# Fitting a nanobody to acylphosphatase

An exposed aromatic ring, a loop offering bare backbone and a positively charged arginine lie close together on this face of acylphosphatase. A binder has to cover the greasy parts while supplying partners for the polar groups it shields from water.

Target sequence: MRAHVIFEGLVQGVFFRANAQRFAQNHGLTGWVRNMPDGRVEAVFEGDEGSVDDAIEWCSNKQPHARVDRSTVDRSEPTGEYGDFSITH

Starting nanobody: QVQLVESGGGLVQAGGSLRLSCAASGSVSSLSAMGWYRQAPGKERELVAAINIVAGRIYYADSVKGRFTISRDNAKNTVYLQMNSLKPEDTAVYYCAAEDNIRNDDYWGQGTQVTVSS

Folding the sequences together gives this model.
């Protein structure tokens, strides 16, 4: 499973990316996360479908001090292009 | 391009206090948040306290609310964690962390040991 996700809300300046990376690594997910210039957070999660869904749920609802007002999810076939989960540009 | 230097860790009796400091140097003008994580033996690293530099929003983990206070000295680019009423379960390596929105990067200190004896 591959998911491209856009998170909106109070999502920058709250360690969102660091916490997302830790969750993804602990759950065997690959991909990336980044802060967008417009204040949103963009991520790609690849891995087991259940783990991808758990990551989206956790980032949307259980991040320690972020407030996610909206998440936009686009699911697709995995590319296999990622070897780890990184914070990127 | 950002270095974080922690200080203030050590050994203290239960009920005691410690004050951690974290000085940020280098390209610090783009930092969006600073904070403290801790990792106890056999546990995952957890966010303990954080301050958003732009908005001033402060976060505390439930386990430290009312006992720990995070503060920041803008002139020195330094963040502090005042830890009061310490308990043995607060024993951990404490890591300073900083978030950089412009470079899409996070920075970590090397950690400072806090040990609370009963």
């Amino acid at each position: 499973m591959r998911a491209h996700v856009i998170f909106e809300g109070l999502v920058q300046g709250v360690f969102f990316r660091a916490n997302a990376q830790r969750f993804a690594q602990n759950h065997g997910l690959t991909g990336w996360v980044r802060n967008m210039p417009d204040g949103r957070v963009e991520a790609v999660f690849e891995g087991d479908e259940g783990s991808v869904d758990d990551a989206i749920e956790w980032c949307s609802n259980k991040q320690p001090h972020a407030r996610v007002d909206r998440s936009t999810v686009d699911r697709s076939e995995p590319t296999g292009e990622y070897g780890d989960f990184s914070i990127t540009h | 391009q950002v270095q974080l230097v922690e200080s203030g860790g050590g050994l203290v009796q239960a009920g005691g206090s410690l004050r951690l400091s974290c000085a940020a140097s280098g390209s610090v003008s783009s930092l969006s948040a600073m904070g403290w994580y801790r990792q106890a033996p056999g546990k995952e690293r957890e966010l303990v306290a954080a301050i958003n530099i732009v908005a001033g929003r402060i976060y505390y983990a439930d386990s430290v609310k009312g006992r720990f206070t995070i503060s920041r000295d803008n002139a020195k680019n330094t963040v502090y964690l005042q830890m009061n009423s310490l308990k043995p379960e607060d024993t951990a390596v404490y890591y300073c962390a900083a978030e950089d929105n412009i470079r899409n990067d996070d920075y970590w200190g090397q950690g400072t040991q806090v040990t609370v004896s009963s």

Every structure and outcome here is a computed prediction, and none comes from an experiment. Numbering runs sequentially along each chain, without an antibody numbering scheme. Each round alters the incumbent, the best design so far, in or around its binding loops, CDR1 to CDR3.

## Round 1: asparagine 52 to glycine, aspartate 105 to glutamate

Q: Does this pair weaken or strengthen the modelled association with the target?

A: It weakens it. In the incumbent, Asn52 of CDR2 rests against the target's Gly13 and hydrogen-bonds to its backbone, while Asp105 of CDR3 grazes the target's Arg17 and Ile87. The variant has no reliable placement. Glycine cannot supply that side-chain bond, but the two replacements' effects cannot be separated.

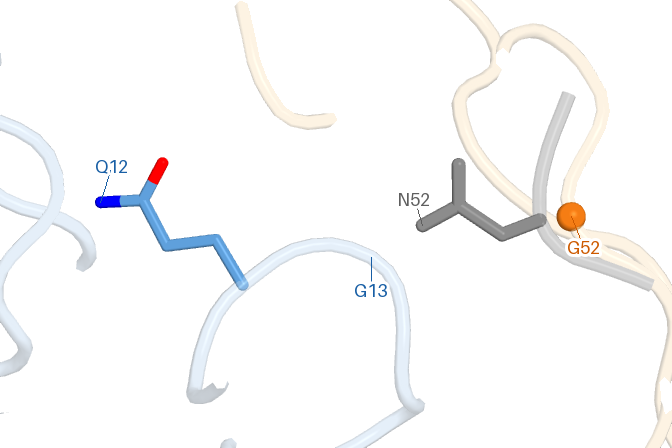
Asparagine 52 to glycine near the target's Gln12 and Gly13, with the old side chain gray, the new residue orange and the target blue. Dashes in these pictures mark polar contacts in a single prediction; the text counts only contacts that most of the models share.

## Round 2: alanine 33 to proline

Q: Should we consider this variant a downgrade from the incumbent?

A: Yes, a predicted downgrade. Ala33 of CDR1 nestles against the target's Gly13 and Phe15, and with proline the model finds no convincing complex. Proline's ring adds bulk and restricts the backbone, either of which could spoil a close fit.

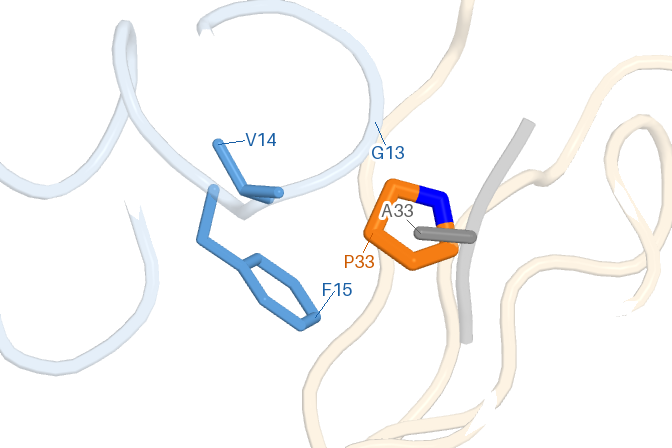
Alanine 33 to proline, beside the target's Gly13, Val14 and Phe15.

## Round 3: glutamate 99 to phenylalanine

Q: Is this variant expected to bind less or more avidly than the incumbent?

A: Less avidly. Glu99 of CDR3 hydrogen-bonds to the target's backbone at Gly13, Val14 and Phe15, lies against that loop and forms a salt bridge with its Arg17. Phenylalanine offers neither the oxygens nor the charge, which may be why the variant's position is uncertain.

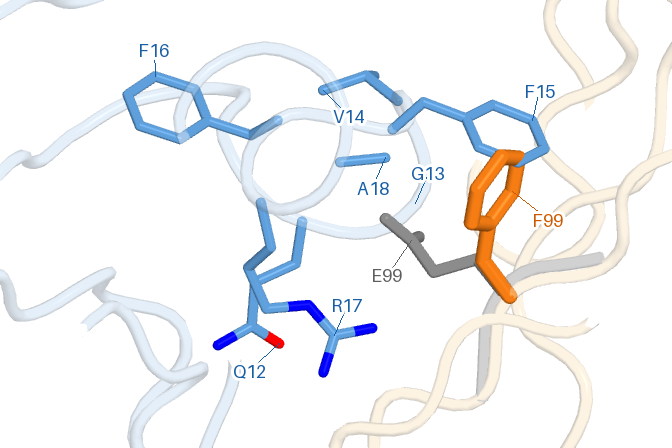
Glutamate 99 to phenylalanine, overlaid on the earlier pose, with target residues Gln12 through Ala18.

## Round 4: glutamate 99 to aspartate

Q: Is this variant predicted to bind more strongly?

A: No, it appears to bind more weakly, and again no dependable pose emerges. Aspartate keeps the charge but is one carbon shorter. Reach therefore seems to matter too, if the carboxylate is to meet the target's loop backbone.

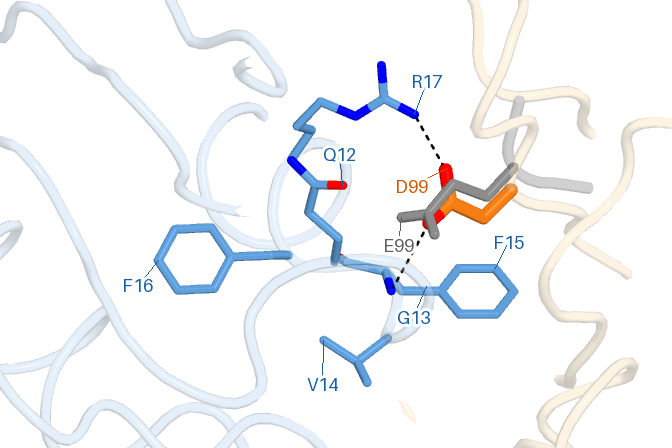
Glutamate 99 to aspartate, with target residues Gln12 through Arg17.

## Round 5: glycine 35 to asparagine

Q: Is this replacement harmful or helpful?

A: Harmful, in the prediction. The binder's Gly35, at the end of CDR1, only brushes the target's Phe15, and the variant cannot be placed with confidence. The target's ring is surrounded by the binder's Ala33, Tyr37, Ala50 and Ala97, so a polar side chain may intrude on space it needs.

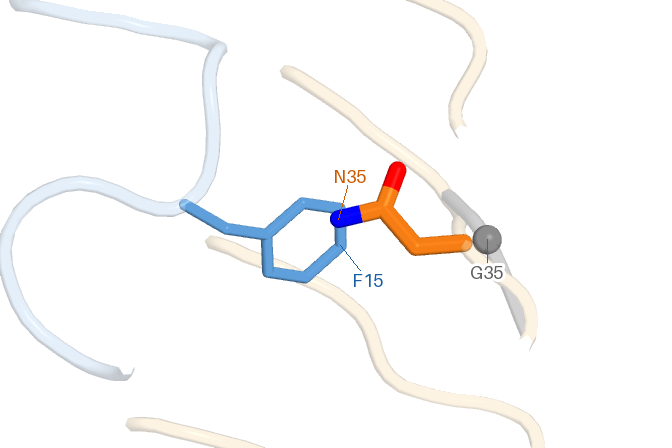
Glycine 35 to asparagine, overlaid on the earlier pose, with the target's Phe15.

## Round 6: arginine 57 to serine

Q: Should I expect this replacement to boost binding?

A: Yes, a boost is predicted, and the variant becomes the incumbent. Arg57 of CDR2 lies against the target's Leu10 and hydrogen-bonds to the backbone of its His65. Serine gives up Leu10 but still bonds to His65. A short polar group may make that connection without the cost of immobilizing a long, charged chain.

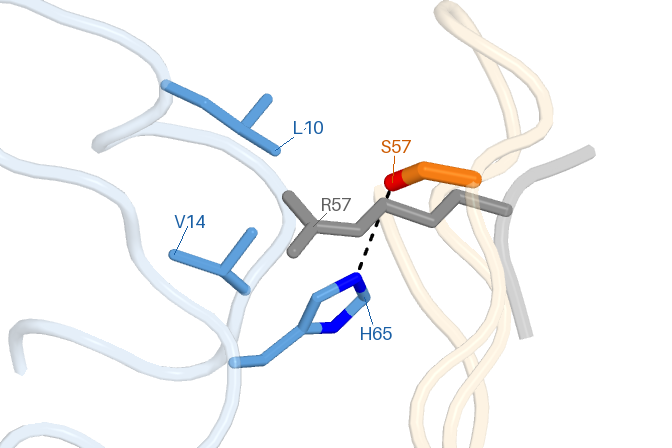
Arginine 57 to serine, among the target's Leu10, Val14 and His65.

## Round 7: alanine 55 to isoleucine

Q: Does this replacement weaken or strengthen the computed association?

A: It strengthens it, so Ile55 joins Ser57 in the incumbent. Ala55 of CDR2 makes no lasting contact, whereas isoleucine just reaches the target's Leu10, a natural hydrophobic partner. A salt bridge also appears between the binder's framework Glu44 and the target's Arg22, so the gain may not be entirely local.

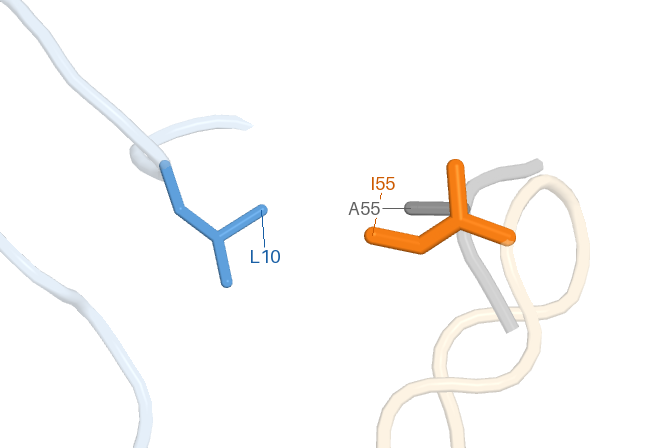
Alanine 55 to isoleucine, near the target's Leu10.

## Round 8: asparagine 101 to serine, aspartate 105 to glutamate

Q: Would this pair count as a downgrade from the incumbent?

A: No, it is a predicted upgrade, and both replacements carry forward. In CDR3, Ser101 hydrogen-bonds to the target's Asn35 as asparagine does, and Glu105 skims the target's Arg17 as aspartate does. The bridge from binder Glu44 to target Arg22 disappears. These contacts do not explain the gain, and neither replacement can claim it alone.

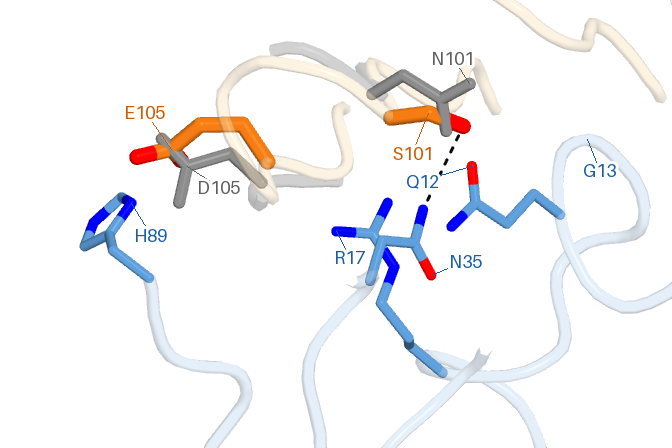
Asparagine 101 to serine and aspartate 105 to glutamate, with target residues including Arg17, Asn35 and His89.

## Round 9: isoleucine 55 to tyrosine

Q: Can you tell me whether the modelled variant binds less or more avidly?

A: Less avidly. Ile55 now sits against the target's Leu10, and tyrosine does too. The binder's Glu99 even regains a salt bridge to the target's Arg17 that the incumbent lacks. The contacts leave the decline unexplained, though a compact aliphatic group may suit leucine better than a broad ring.

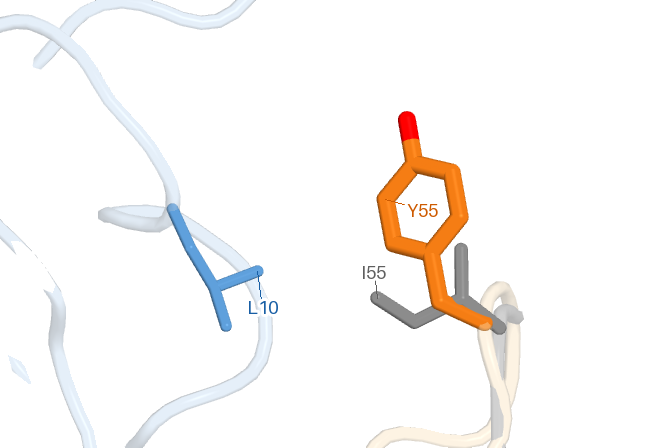
Isoleucine 55 to tyrosine, beside the target's Leu10.

## Round 10: glutamate 99 to leucine, glutamate 105 to methionine

Q: Is stronger binding predicted for this pair?

A: No, it appears far weaker. The incumbent's Glu99 bonds to the target's backbone at Gly13 and Phe15 and leans on its Arg17, which Glu105 lightly touches. With both acids turned hydrophobic, no trustworthy pose remains. This agrees with the earlier results at position 99, although methionine may contribute.

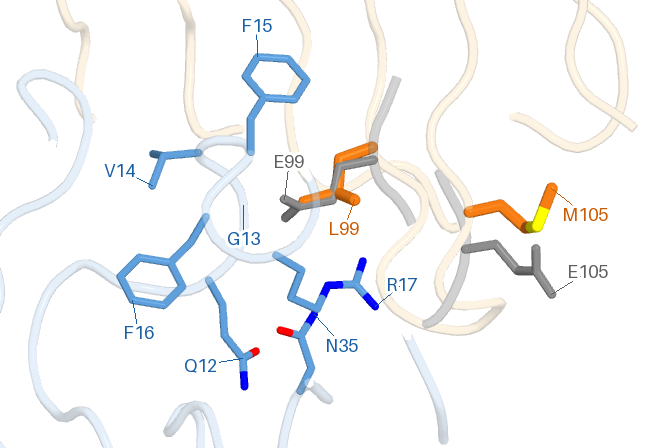
Glutamate 99 to leucine and glutamate 105 to methionine, with target residues Gln12 through Arg17 and Asn35.

## Round 11: serine 30 to threonine, arginine 103 to lysine

Q: Are these replacements harmful or helpful?

A: Neither, according to the model, and the incumbent stays. Position 30 in CDR1 has no persistent target contact with either residue. Arg103 of CDR3 grazes the target's His89, and lysine loses that touch. The target's Arg17 gains a salt bridge from binder Glu99 and a backbone hydrogen bond involving binder Asn104, without evident benefit.

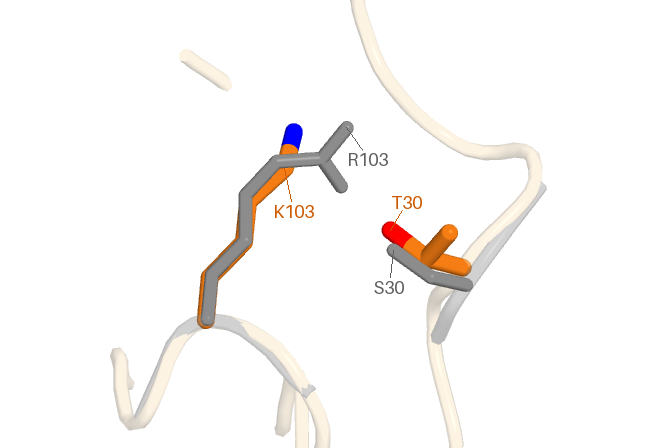
Serine 30 to threonine and arginine 103 to lysine, with no target residue near enough to draw.

## Round 12: arginine 103 to lysine

Q: Should I expect a boost from this replacement alone?

A: No, expect essentially no change, so Arg103 stays. This time the binder's Lys103 makes a backbone hydrogen bond with the target's His89, and Glu99 again bridges to the target's Arg17. Either positive side chain seems acceptable at this edge, and comparison with the previous round suggests that threonine at 30 matters little.

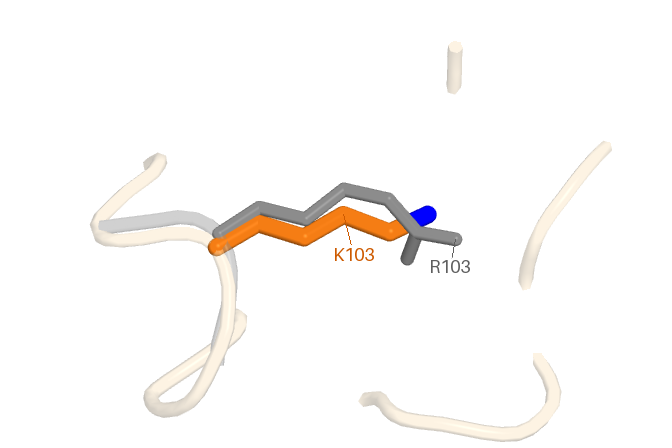
Arginine 103 to lysine, with no target residue within drawing range.

## Round 13: alanine 98 to methionine

Q: Does this replacement weaken or strengthen the predicted association?

A: It weakens it greatly. Alanine and methionine at this CDR3 position both make only glancing contact with the target's Phe15, so the contacts give no explanation. The larger side chain might disturb the binder's own loop, between the closely engaged Ala97 and Glu99.

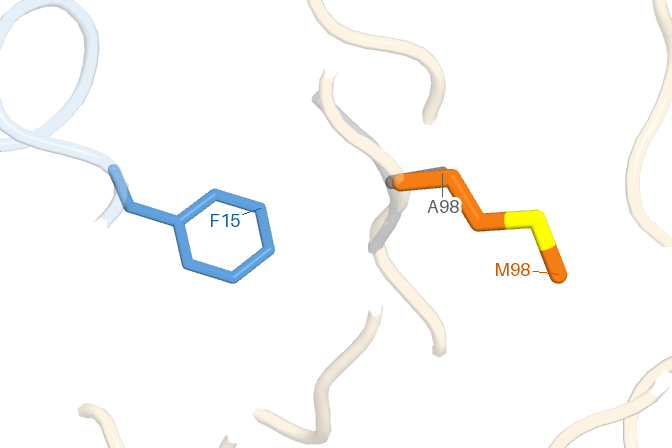
Alanine 98 to methionine, near the target's Phe15.

## Round 14: serine 57 to phenylalanine

Q: Is this variant a downgrade from the incumbent?

A: Yes, a large one in the model. Phenylalanine trades serine's hydrogen bond to the target's His65 for packing against its Leu10 and Val14. The binder's Asn52 loses its bond to the target's Gln12 backbone, and framework Leu47 shifts from the target's Pro64 to His65. Both arginine and phenylalanine reach Leu10 yet trail serine, suggesting that bulk here is unwelcome.

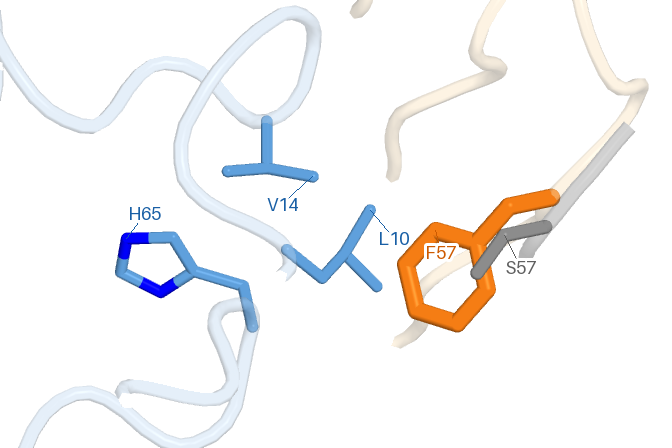
Serine 57 to phenylalanine, among the target's Leu10, Val14 and His65.

## Round 15: isoleucine 58 to histidine, tyrosine 59 to phenylalanine

Q: Is this CDR2 variant expected to bind less or more avidly?

A: Far less avidly. His58 loses isoleucine's faint contact with the target's His65, while Phe59 covers the target's Pro64 and His65 as tyrosine does. The binder's Ser57 loses its bond to His65, and its Leu47 again moves from Pro64 to His65. The patch seems to rearrange, but either replacement could be responsible.

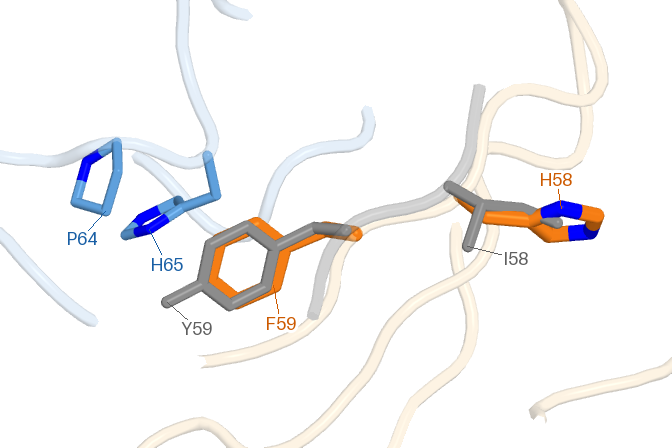
Isoleucine 58 to histidine and tyrosine 59 to phenylalanine, with the target's Pro64 and His65.

## Round 16: tyrosine 59 to glutamine, aspartate 106 to asparagine

Q: Does the model predict stronger binding for this pair?

A: No, much weaker binding, with no credible pose. Glutamine removes the ring lying on the target's Pro64 and His65. Asparagine removes the charge that lets Asp106 of CDR3 form a salt bridge with the target's Arg17. Either loss could plausibly matter, and this round cannot distinguish them.

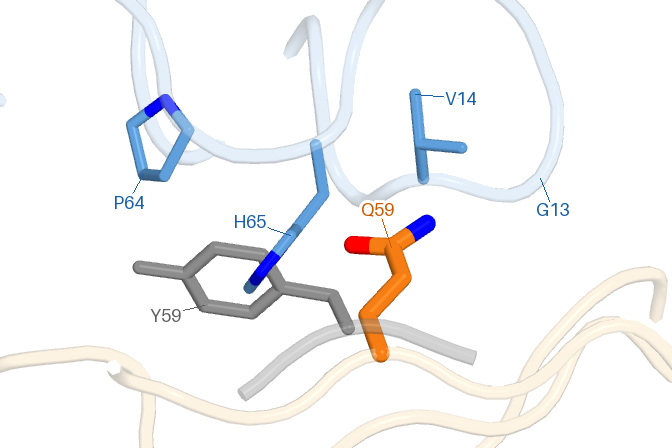
Tyrosine 59 to glutamine, with the target's Gly13, Val14, Pro64 and His65.

## What this target wants

The best design is the one from round 8, carrying Ile55, Ser57, Ser101 and Glu105. It is predicted to bind far better than the starting nanobody, with moderate confidence in the modelled interface.

Final sequence: QVQLVESGGGLVQAGGSLRLSCAASGSVSSLSAMGWYRQAPGKERELVAAINIVIGSIYYADSVKGRFTISRDNAKNTVYLQMNSLKPEDTAVYYCAAEDSIRNEDYWGQGTQVTVSS

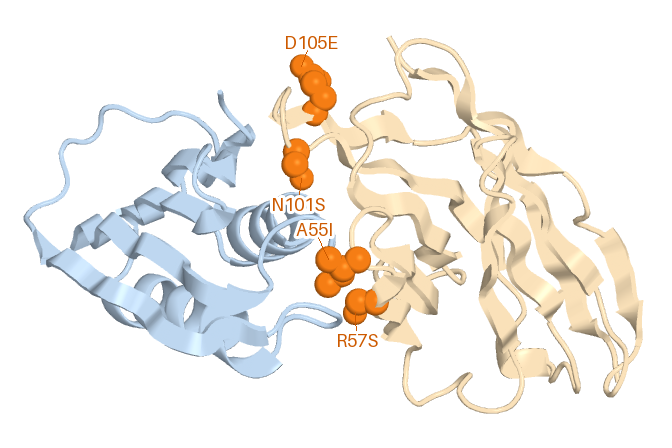
The final complex, with the target pale blue, the binder pale orange and side chains that differ from the start as orange spheres.

The predictions favor leaving room for the target's Phe15, with small binder residues at 33, 35 and 98, and with Tyr37, Ala50 and Ala97 around the ring. They favor glutamate at 99, whose length and charge appear to suit the neighboring target backbone. The binder's Asn52 also bonds to that loop, while Asp100, Asn104 and Asp106 engage the target's Arg17, though none of these four is tested alone.

In CDR2, the predictions favor isoleucine at 55 against the target's Leu10 and a small polar serine at 57 beside its His65. Ile58 and Tyr59 are best retained, and Ser101 and Glu105 in CDR3 are supported only as a pair. Binder positions 30 and 103 appear to tolerate conservative changes.

The models argue against proline at 33, added bulk at 35 or 98, aromatic rings at 55 or 57, and a shorter or hydrophobic residue at 99. An extra contact does not by itself signal better predicted binding.